A protein surface that mixes oily side chains with acidic ones poses an awkward chemical problem: a binder has to cover the first kind without stranding the second away from water. The plasmid stabilization system protein from Photobacterium presented such a site, mostly helical, with a short strand alongside.

The target sequence, possibly one domain of the full protein, was: MKETKLISLSTFENTTFDLIDYFSQWNDANKVIERVEKLIEQFESTVLDNPEMYPICQDIRELFGVANYRIFKSNGLKIVYRYDVSRRVVYAMLMLSDKQDMQKTLIDYCIVHK

The starting design, a minibinder of 68 residues, was: SEEERYRKIFKAGLSAEKALYKLKRENPGNKELIAKASFKMKKARQALIYRYEGDDEKAEEAAKLALS

This is the structural model for those sequences.
């Protein structure tokens, strides 16, 4: 069986919690979390069927010279993920809002990400 | 699979955090329910951290509490 697997990295989990904590300061926390939950469900339901359907992340290509990282966007939020074709595994890497500095976040988490 | 189990734990943490904020808004005097939701949220986050650090025993202990 050649089904695609999804793995959520610690950086994805941590950036999701950080995003929720940050936006809940100025917004209804329940609505923030619901928005995040819906984004994750949409991502999971689409990316496993077509892991390469979403655009390549240009910031990562520019910073690290690699083209296997992609961005799923919905409702002002985005998920940075990587697809390993040979293993058929999607790695969810980061949760970000459109307003976050992606380059700073990538540098901060790439330094500590394994 | 183990990856699916920990994705479930992550989602349980989101659900517990949502419950916590709802309780604080709608039932701030119910300290027992607020403490229970906070506990589940914290255990889910701990399980994910321990798994990342490679401490499987502590990760599993926290995971069971997060899902209870």
């Amino acid at each position: 069986m050649k089904e695609t697997k999804l793995i959520s990295l610690s950086t994805f989990e941590n950036t999701t919690f950080d995003l929720i904590d940050y936006f809940s300061q100025w917004n209804d926390a329940n609505k923030v979390i619901e928005r995040v939950e819906k984004l994750i469900e949409q991502f999971e339901s689409t990316v496993l069927d077509n892991p390469e359907m979403y655009p390549i992340c240009q910031d990562i290509r520019e910073l690290f010279g690699v083209a296997n990282y992609r961005i799923f966007k919905s409702n002002g939020l985005k998920i940075v993920y990587r697809y390993d074709v040979s293993r058929r595994v999607v790695y969810a890497m980061l949760m970000l809002s459109d307003k976050q500095d992606m380059q700073k976040t990538l540098i901060d988490y790439c330094i500590v990400h394994k | 699979s183990e990856e699916e189990r920990y994705r479930k734990i992550f989602k349980a943490g989101l659900s517990a955090e949502k419950a916590l904020y709802k309780l604080k808004r709608e039932n701030p005097g119910n300290k027992e329910l607020i403490a229970k939701a906070s506990f589940k949220m914290k255990k889910a986050r701990q399980a994910l951290i321990y798994r990342y650090e490679g401490d499987d025993e502590k990760a599993e202990e926290a995971a069971k509490l997060a899902l209870s």

All structures and outcomes here were predicted by a model, and none was measured. Each round made one swap in the binder and compared it with the baseline, the best design up to then.

Round 1 tried R25→E in the binder's first helix, where the arginine formed a salt bridge with target D28. With this swap, the predicted association seemed to deteriorate, and the starting design stayed. The model could not place the variant with confidence, but reversing the charge plausibly turned attraction to D28 into repulsion.

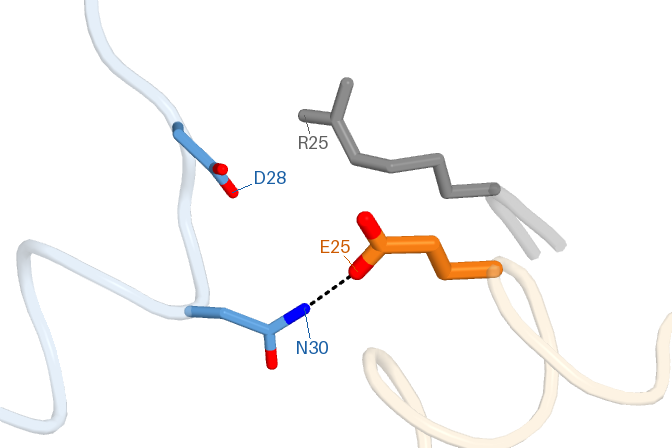
R25→E near target D28 and N30, with the old side chain in gray, the new one in orange and target residues in blue. Here and below, any dashes link polar atoms that lie close in one sampled model; only those that persist from model to model count as bonds in the text.

Round 2 moved to the second helix with R45→W. The arginine lay against target F17 and paired with target D21. From what the model said, the swap likely diminished binding greatly, and it was dropped. No reliable pose emerged. Tryptophan can cover an aromatic ring, but it is bulky and offers an aspartate no positive charge, either of which may have mattered.

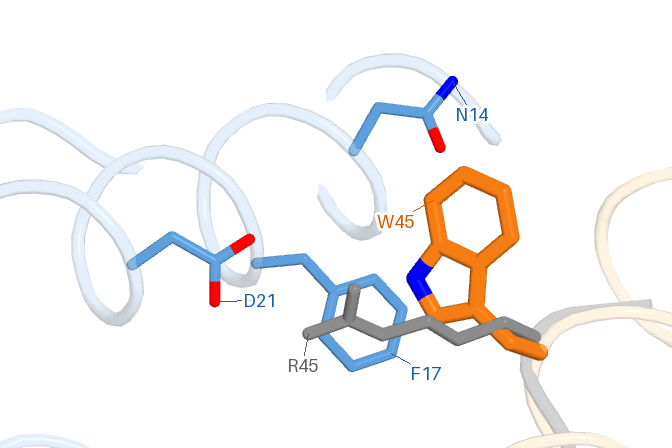
R45→W laid onto the baseline pose, with target N14, F17 and D21.

Round 3 tested E17→M in the first helix, where the glutamate touched target I33 and sat near the like charge of target D21. Predicted affinity roughly held, so the baseline was unchanged. Methionine reached target F17, I20 and I33. Removing a repulsion while adding nonpolar contact would normally look helpful, and the contacts did not explain why no gain followed.

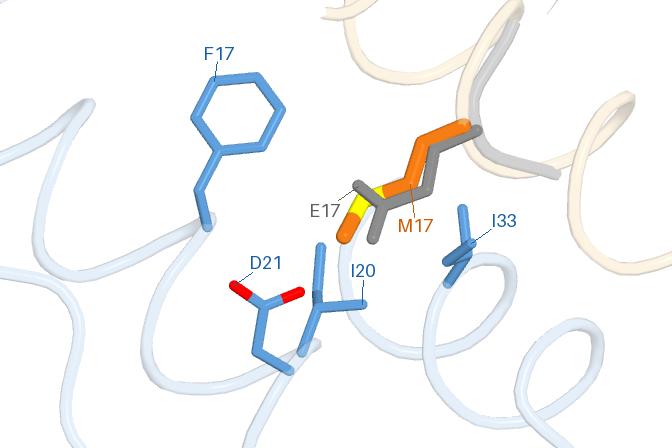
E17→M among target F17, I20, D21 and I33.

Round 4 made F10→N, replacing a first-helix ring that nestled among target F12, E13, T16, F17 and I40. What this did, basically, was reduce predicted binding, and it was set aside. The variant's placement was uncertain. A small polar amide probably could not fill the largely hydrophobic patch that the ring had covered.

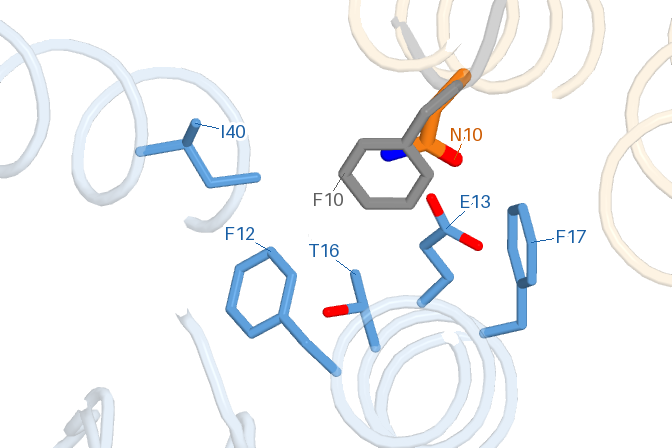
F10→N overlaid on the baseline pose, with target F12, E13, T16, F17 and I40.

Round 5 returned to the glutamate beside target I33 and D21 with E17→Y. For this variant, the modelled interface bound much as before, and glutamate stayed. Tyrosine touched target F17, I20, D21 and I33 and hydrogen-bonded to D21. Elsewhere, binder R45 gained a salt bridge to target D18 and binder Y52 reached target T11, while binder R7 and Y21 lost touch with target L6 and I33, respectively. Gains and losses may have cancelled, or, given the methionine result, this position may simply have mattered little.

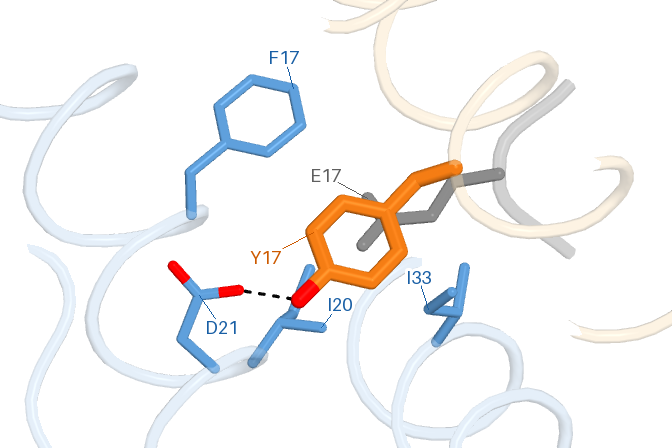
E17→Y with target F17, I20, D21 and I33.

Round 6 tried K18→L in the first helix. The lysine rested on target I33 and E37 and formed a salt bridge with the latter. With leucine, the computed association seemed to deteriorate sharply, and the swap was discarded. The model settled on no dependable arrangement. Leucine can mimic the greasy stem of lysine but not its charged tip, which suggested that the pairing with E37 was important.

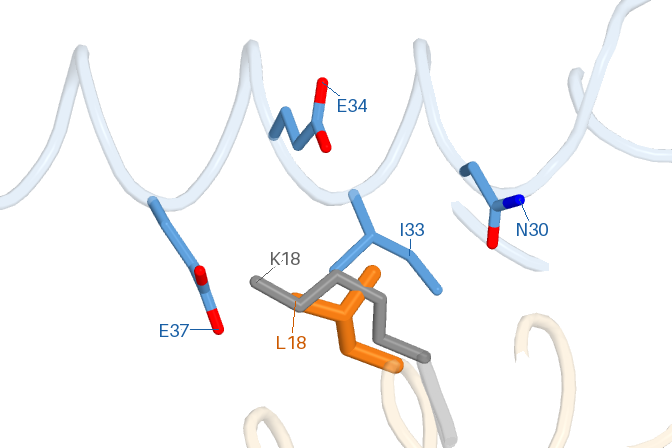
K18→L near target N30, I33, E34 and E37.

Round 7 introduced F10→R at the ring surrounded by target F12, E13, T16, F17 and I40. According to the model, this likely diminished binding, so phenylalanine remained. There was no trustworthy pose to inspect. Arginine might in principle have paired with target E13, but its result, like that of asparagine, pointed to a patch that preferred a nonpolar occupant.

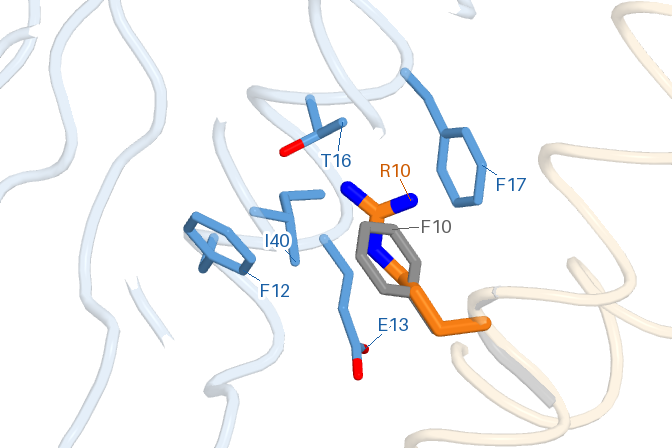
F10→R superposed on the baseline pose, with target F12, E13, T16, F17 and I40.

Round 8 tested R7→Y in the first helix, where the arginine touched L6 on the target's strand and made a salt bridge with target E44. As a result, predicted affinity increased greatly, and the variant became the baseline. Tyrosine lay against target L6, S8 and E44, with a hydrogen bond to E44. Binder L48 also gained a backbone hydrogen bond with target N14, and binder Y52 reached target T11. The rigid ring probably fitted this spot better than a flexible arginine while still giving the acid a polar partner.

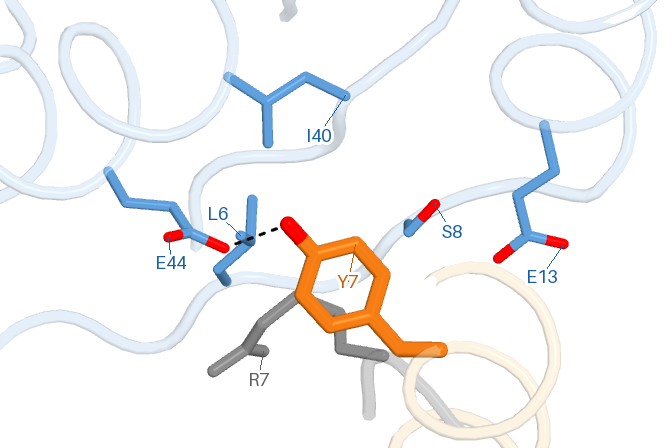
R7→Y with target L6, S8, E13, I40 and E44.

Round 9 changed the neighboring binder residue with Y6→E. That tyrosine only grazed target E13. The swap's effect was to cut predicted binding heavily, and it was not kept. The new glutamate pressed against E13, bringing two negative charges together. Repulsion was the likely cause, a reminder that a position with little contact can still be costly to change.

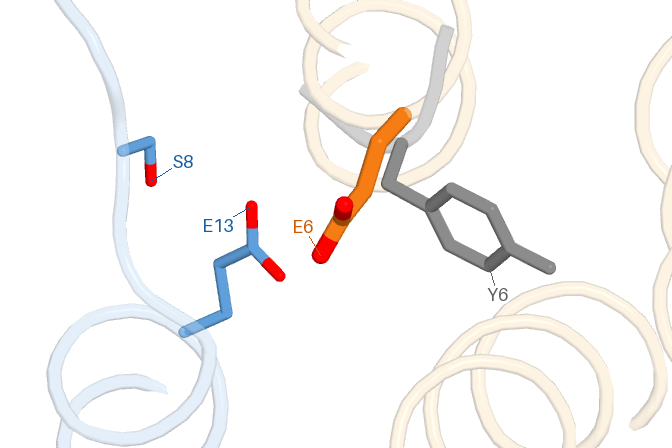
Y6→E beside target S8 and E13.

Round 10 made L14→F in the first helix, where the leucine touched target F17 in the current baseline. For this variant, the interface was predicted to bind far worse, and leucine stayed. The ring met target I20, I33, V36 and E37 instead, and binder R25 lost its salt bridge with target D28. The larger side chain may have nudged the helix out of position, so that touching more residues did not mean fitting better.

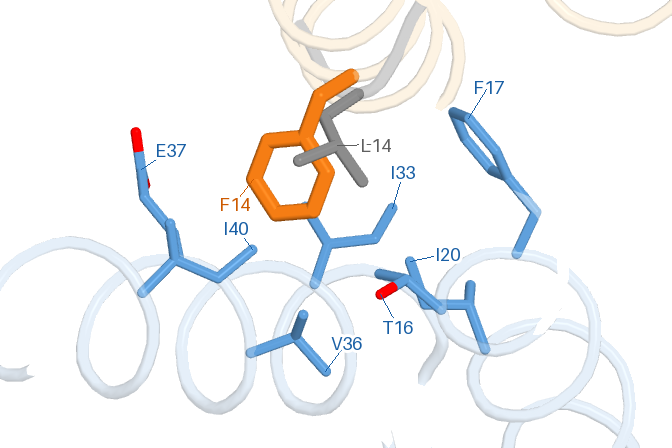
L14→F among target T16, F17, I20, I33, V36, E37 and I40.

Round 11 tried E3→Q near the start of the first helix, where the glutamate leaned on I7 of the target's strand. With glutamine, the modelled association seemed to deteriorate markedly, and the baseline stood. The I7 contact survived, but binder L48 lost its backbone hydrogen bond with target N14 and binder Y52 left target T11. Those distant losses hinted at a shifted pose, although nothing local explained so large a drop.

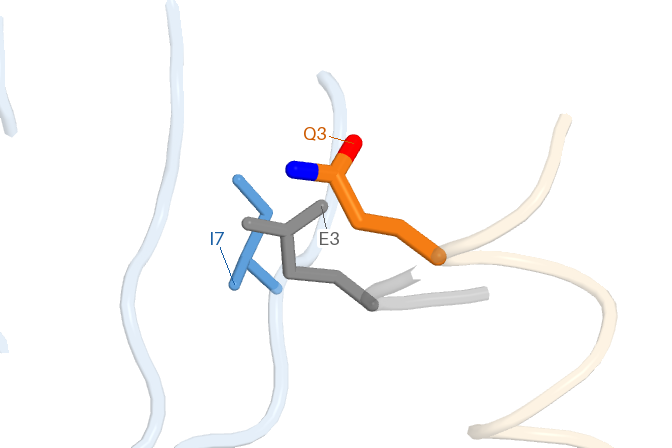
E3→Q next to target I7.

Round 12 tested R45→F, again replacing the arginine that covered target F17 and paired with target D21. From what the model said, binding likely fell a long way, and the swap was rejected. The variant could not be positioned reliably. Two aromatic rings of different sizes had now fared alike, suggesting that contact with F17 could not make up for losing the salt bridge.

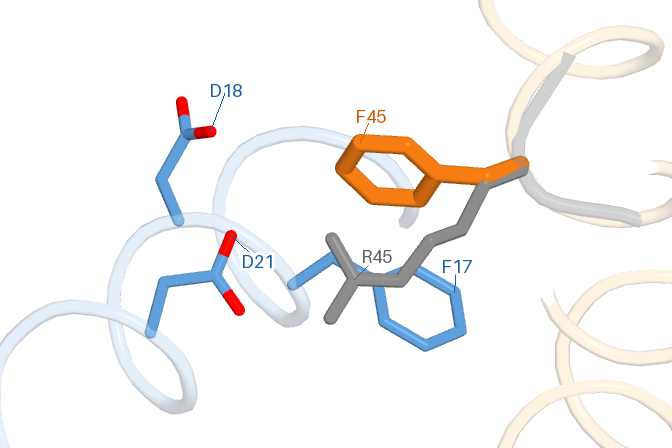
R45→F laid onto the baseline pose, with target F17, D18 and D21.

Round 13 made Y52→L in the second helix, where the tyrosine touched target S10, T11 and Y109. As a result, computed affinity increased, and L52 joined Y7 in the baseline. Leucine kept those partners and added target N14. Its compact, branched side chain probably sat more snugly at the start of the target helix, and leucine's preference for helices may also have helped.

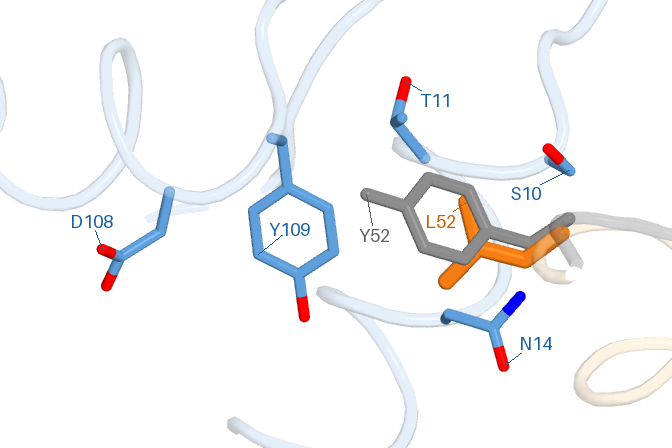
Y52→L with target S10, T11, N14, D108 and Y109.

Round 14 tried Y21→F in the first helix, removing the hydroxyl from a ring that rested on target A29 and I33. Basically, this left predicted binding as it was, and tyrosine was retained. Phenylalanine still touched A29, though no longer I33. The hydroxyl therefore appeared to contribute little.

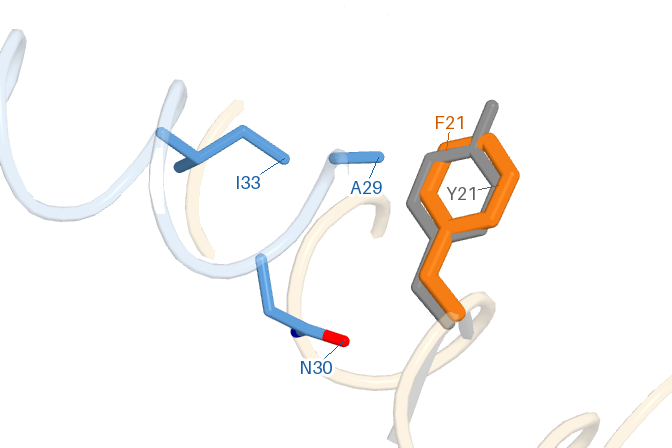
Y21→F near target A29, N30 and I33.

Round 15 tested L52→K at the recently installed leucine, which contacted target S10, T11, N14 and Y109. For the lysine variant, the modelled interface bound far worse, so leucine stayed. Lysine kept only S10, while binder R45 lost its salt bridge with target D21 and binder L48 its backbone hydrogen bond with target N14. A charged tip that favors water probably suited this spot less than either leucine or tyrosine, loosening the second helix's hold.

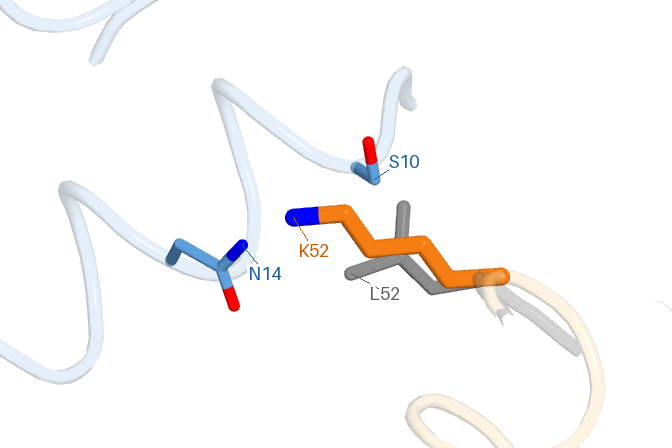
L52→K with target S10 and N14, the baseline binder laid onto the new pose.

Round 16 revisited the glutamate against target I7 with E3→H. With histidine, the predicted association seemed to hold, and the baseline did not change. Histidine also touched I7. A negative charge thus appeared unnecessary here, so its loss alone could not account for the glutamine result.

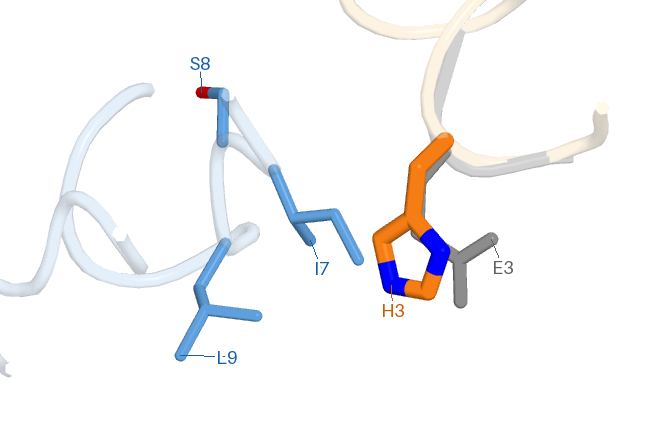
E3→H beside target I7, S8 and L9.

Round 17 made L48→Q in the second helix. The leucine lay against target E13 and F17 and shared a backbone hydrogen bond with target N14. By the model's account, the swap likely weakened binding severely, and it was dropped. Glutamine kept those contacts and added a hydrogen bond to E13, while binder R51 gained contact with target S10 and a salt bridge with target E13. The contacts alone did not explain the loss, but burying an amide beside F17 may have cost more than the new polar bonds repaid.

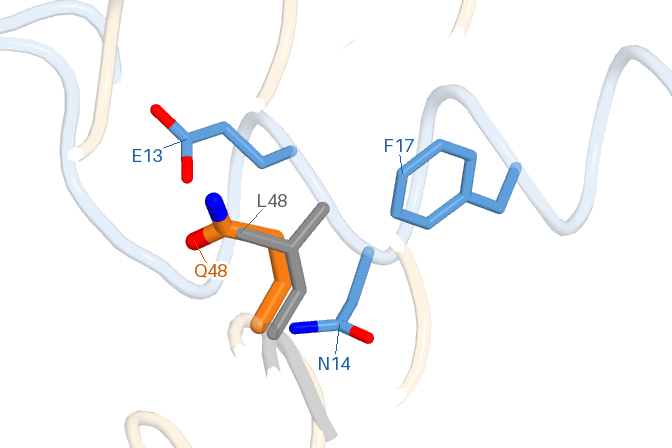
L48→Q with target E13, N14 and F17.

Round 18 tried R51→Y, replacing a second-helix arginine that just brushed target S10. As a result, predicted affinity decreased steeply, and arginine remained. Tyrosine made fuller contact with S10, while binder Y7 no longer packed against target E44. The ring may have tilted the binder, though these small changes did not clearly explain the size of the effect.

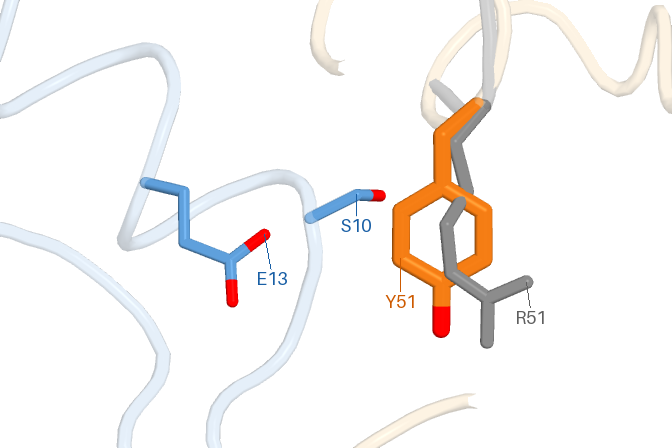
R51→Y near target S10 and E13.

Round 19 tested Y21→E at the ring lying over target A29 and I33. What this did was reduce predicted binding drastically, and it was not adopted. The model gave no convincing pose. Since phenylalanine had been tolerated, the likely trouble was trading a ring for a charge on a nonpolar surface, with acidic target D28 close by.

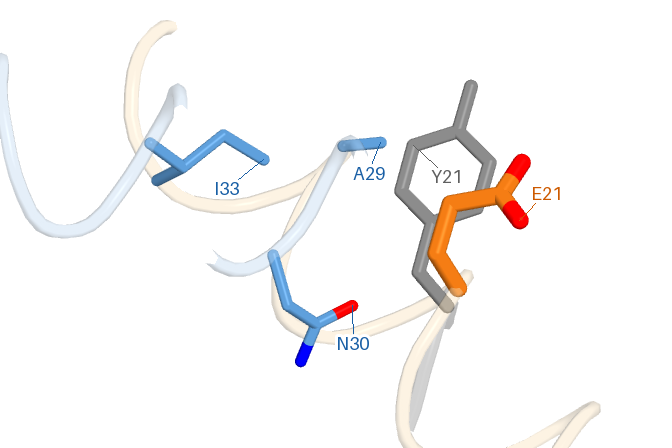
Y21→E overlaid on the baseline pose, with target A29, N30 and I33.

The best design overall carried R7→Y/Y52→L. Its interface was modelled with confidence, and it was predicted to bind far better than the starting design.

Its sequence was: SEEERYYKIFKAGLSAEKALYKLKRENPGNKELIAKASFKMKKARQALIYRLEGDDEKAEEAAKLALS

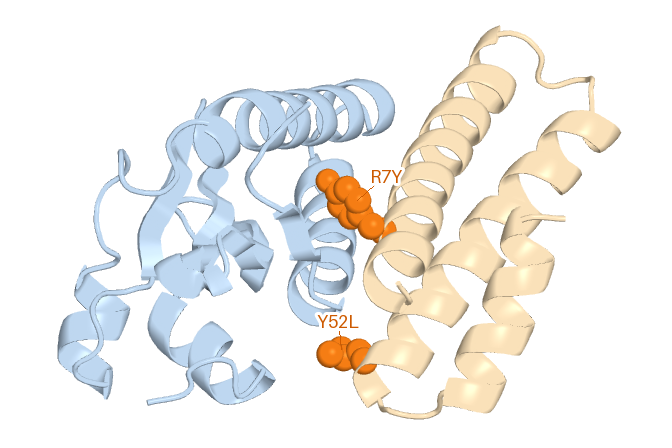
The whole final complex, with the target in pale blue, the binder in pale orange and binder Y7 and L52 as orange spheres.

Against this target, the predictions favored a well-fitted nonpolar center, with binder F10, L14 and L48 gathered around target F17. Around it, they favored tyrosine at binder position 7, spanning target L6, S8 and E44, leucine at 52 against target S10, T11, N14 and Y109, and an aromatic ring at 21 over target A29. They also favored keeping the positive charges of binder K18 and R45 opposite target E37 and D21. Binder K11 paired with target E44 but was never varied, and arginine was preferred to glutamate at 25, although its salt bridge was absent from the final model.

Binder position 17 accepted methionine or tyrosine without benefit, and position 3 accepted histidine but not glutamine. The predictions argued against polar or charged replacements at 10 and 48, lysine at 52, new acids at 6, 21 or 25, and aromatic rings at 14, 45 or 51. Overall, they favored matching each side chain's size and polarity to its patch of the target over simply adding contacts.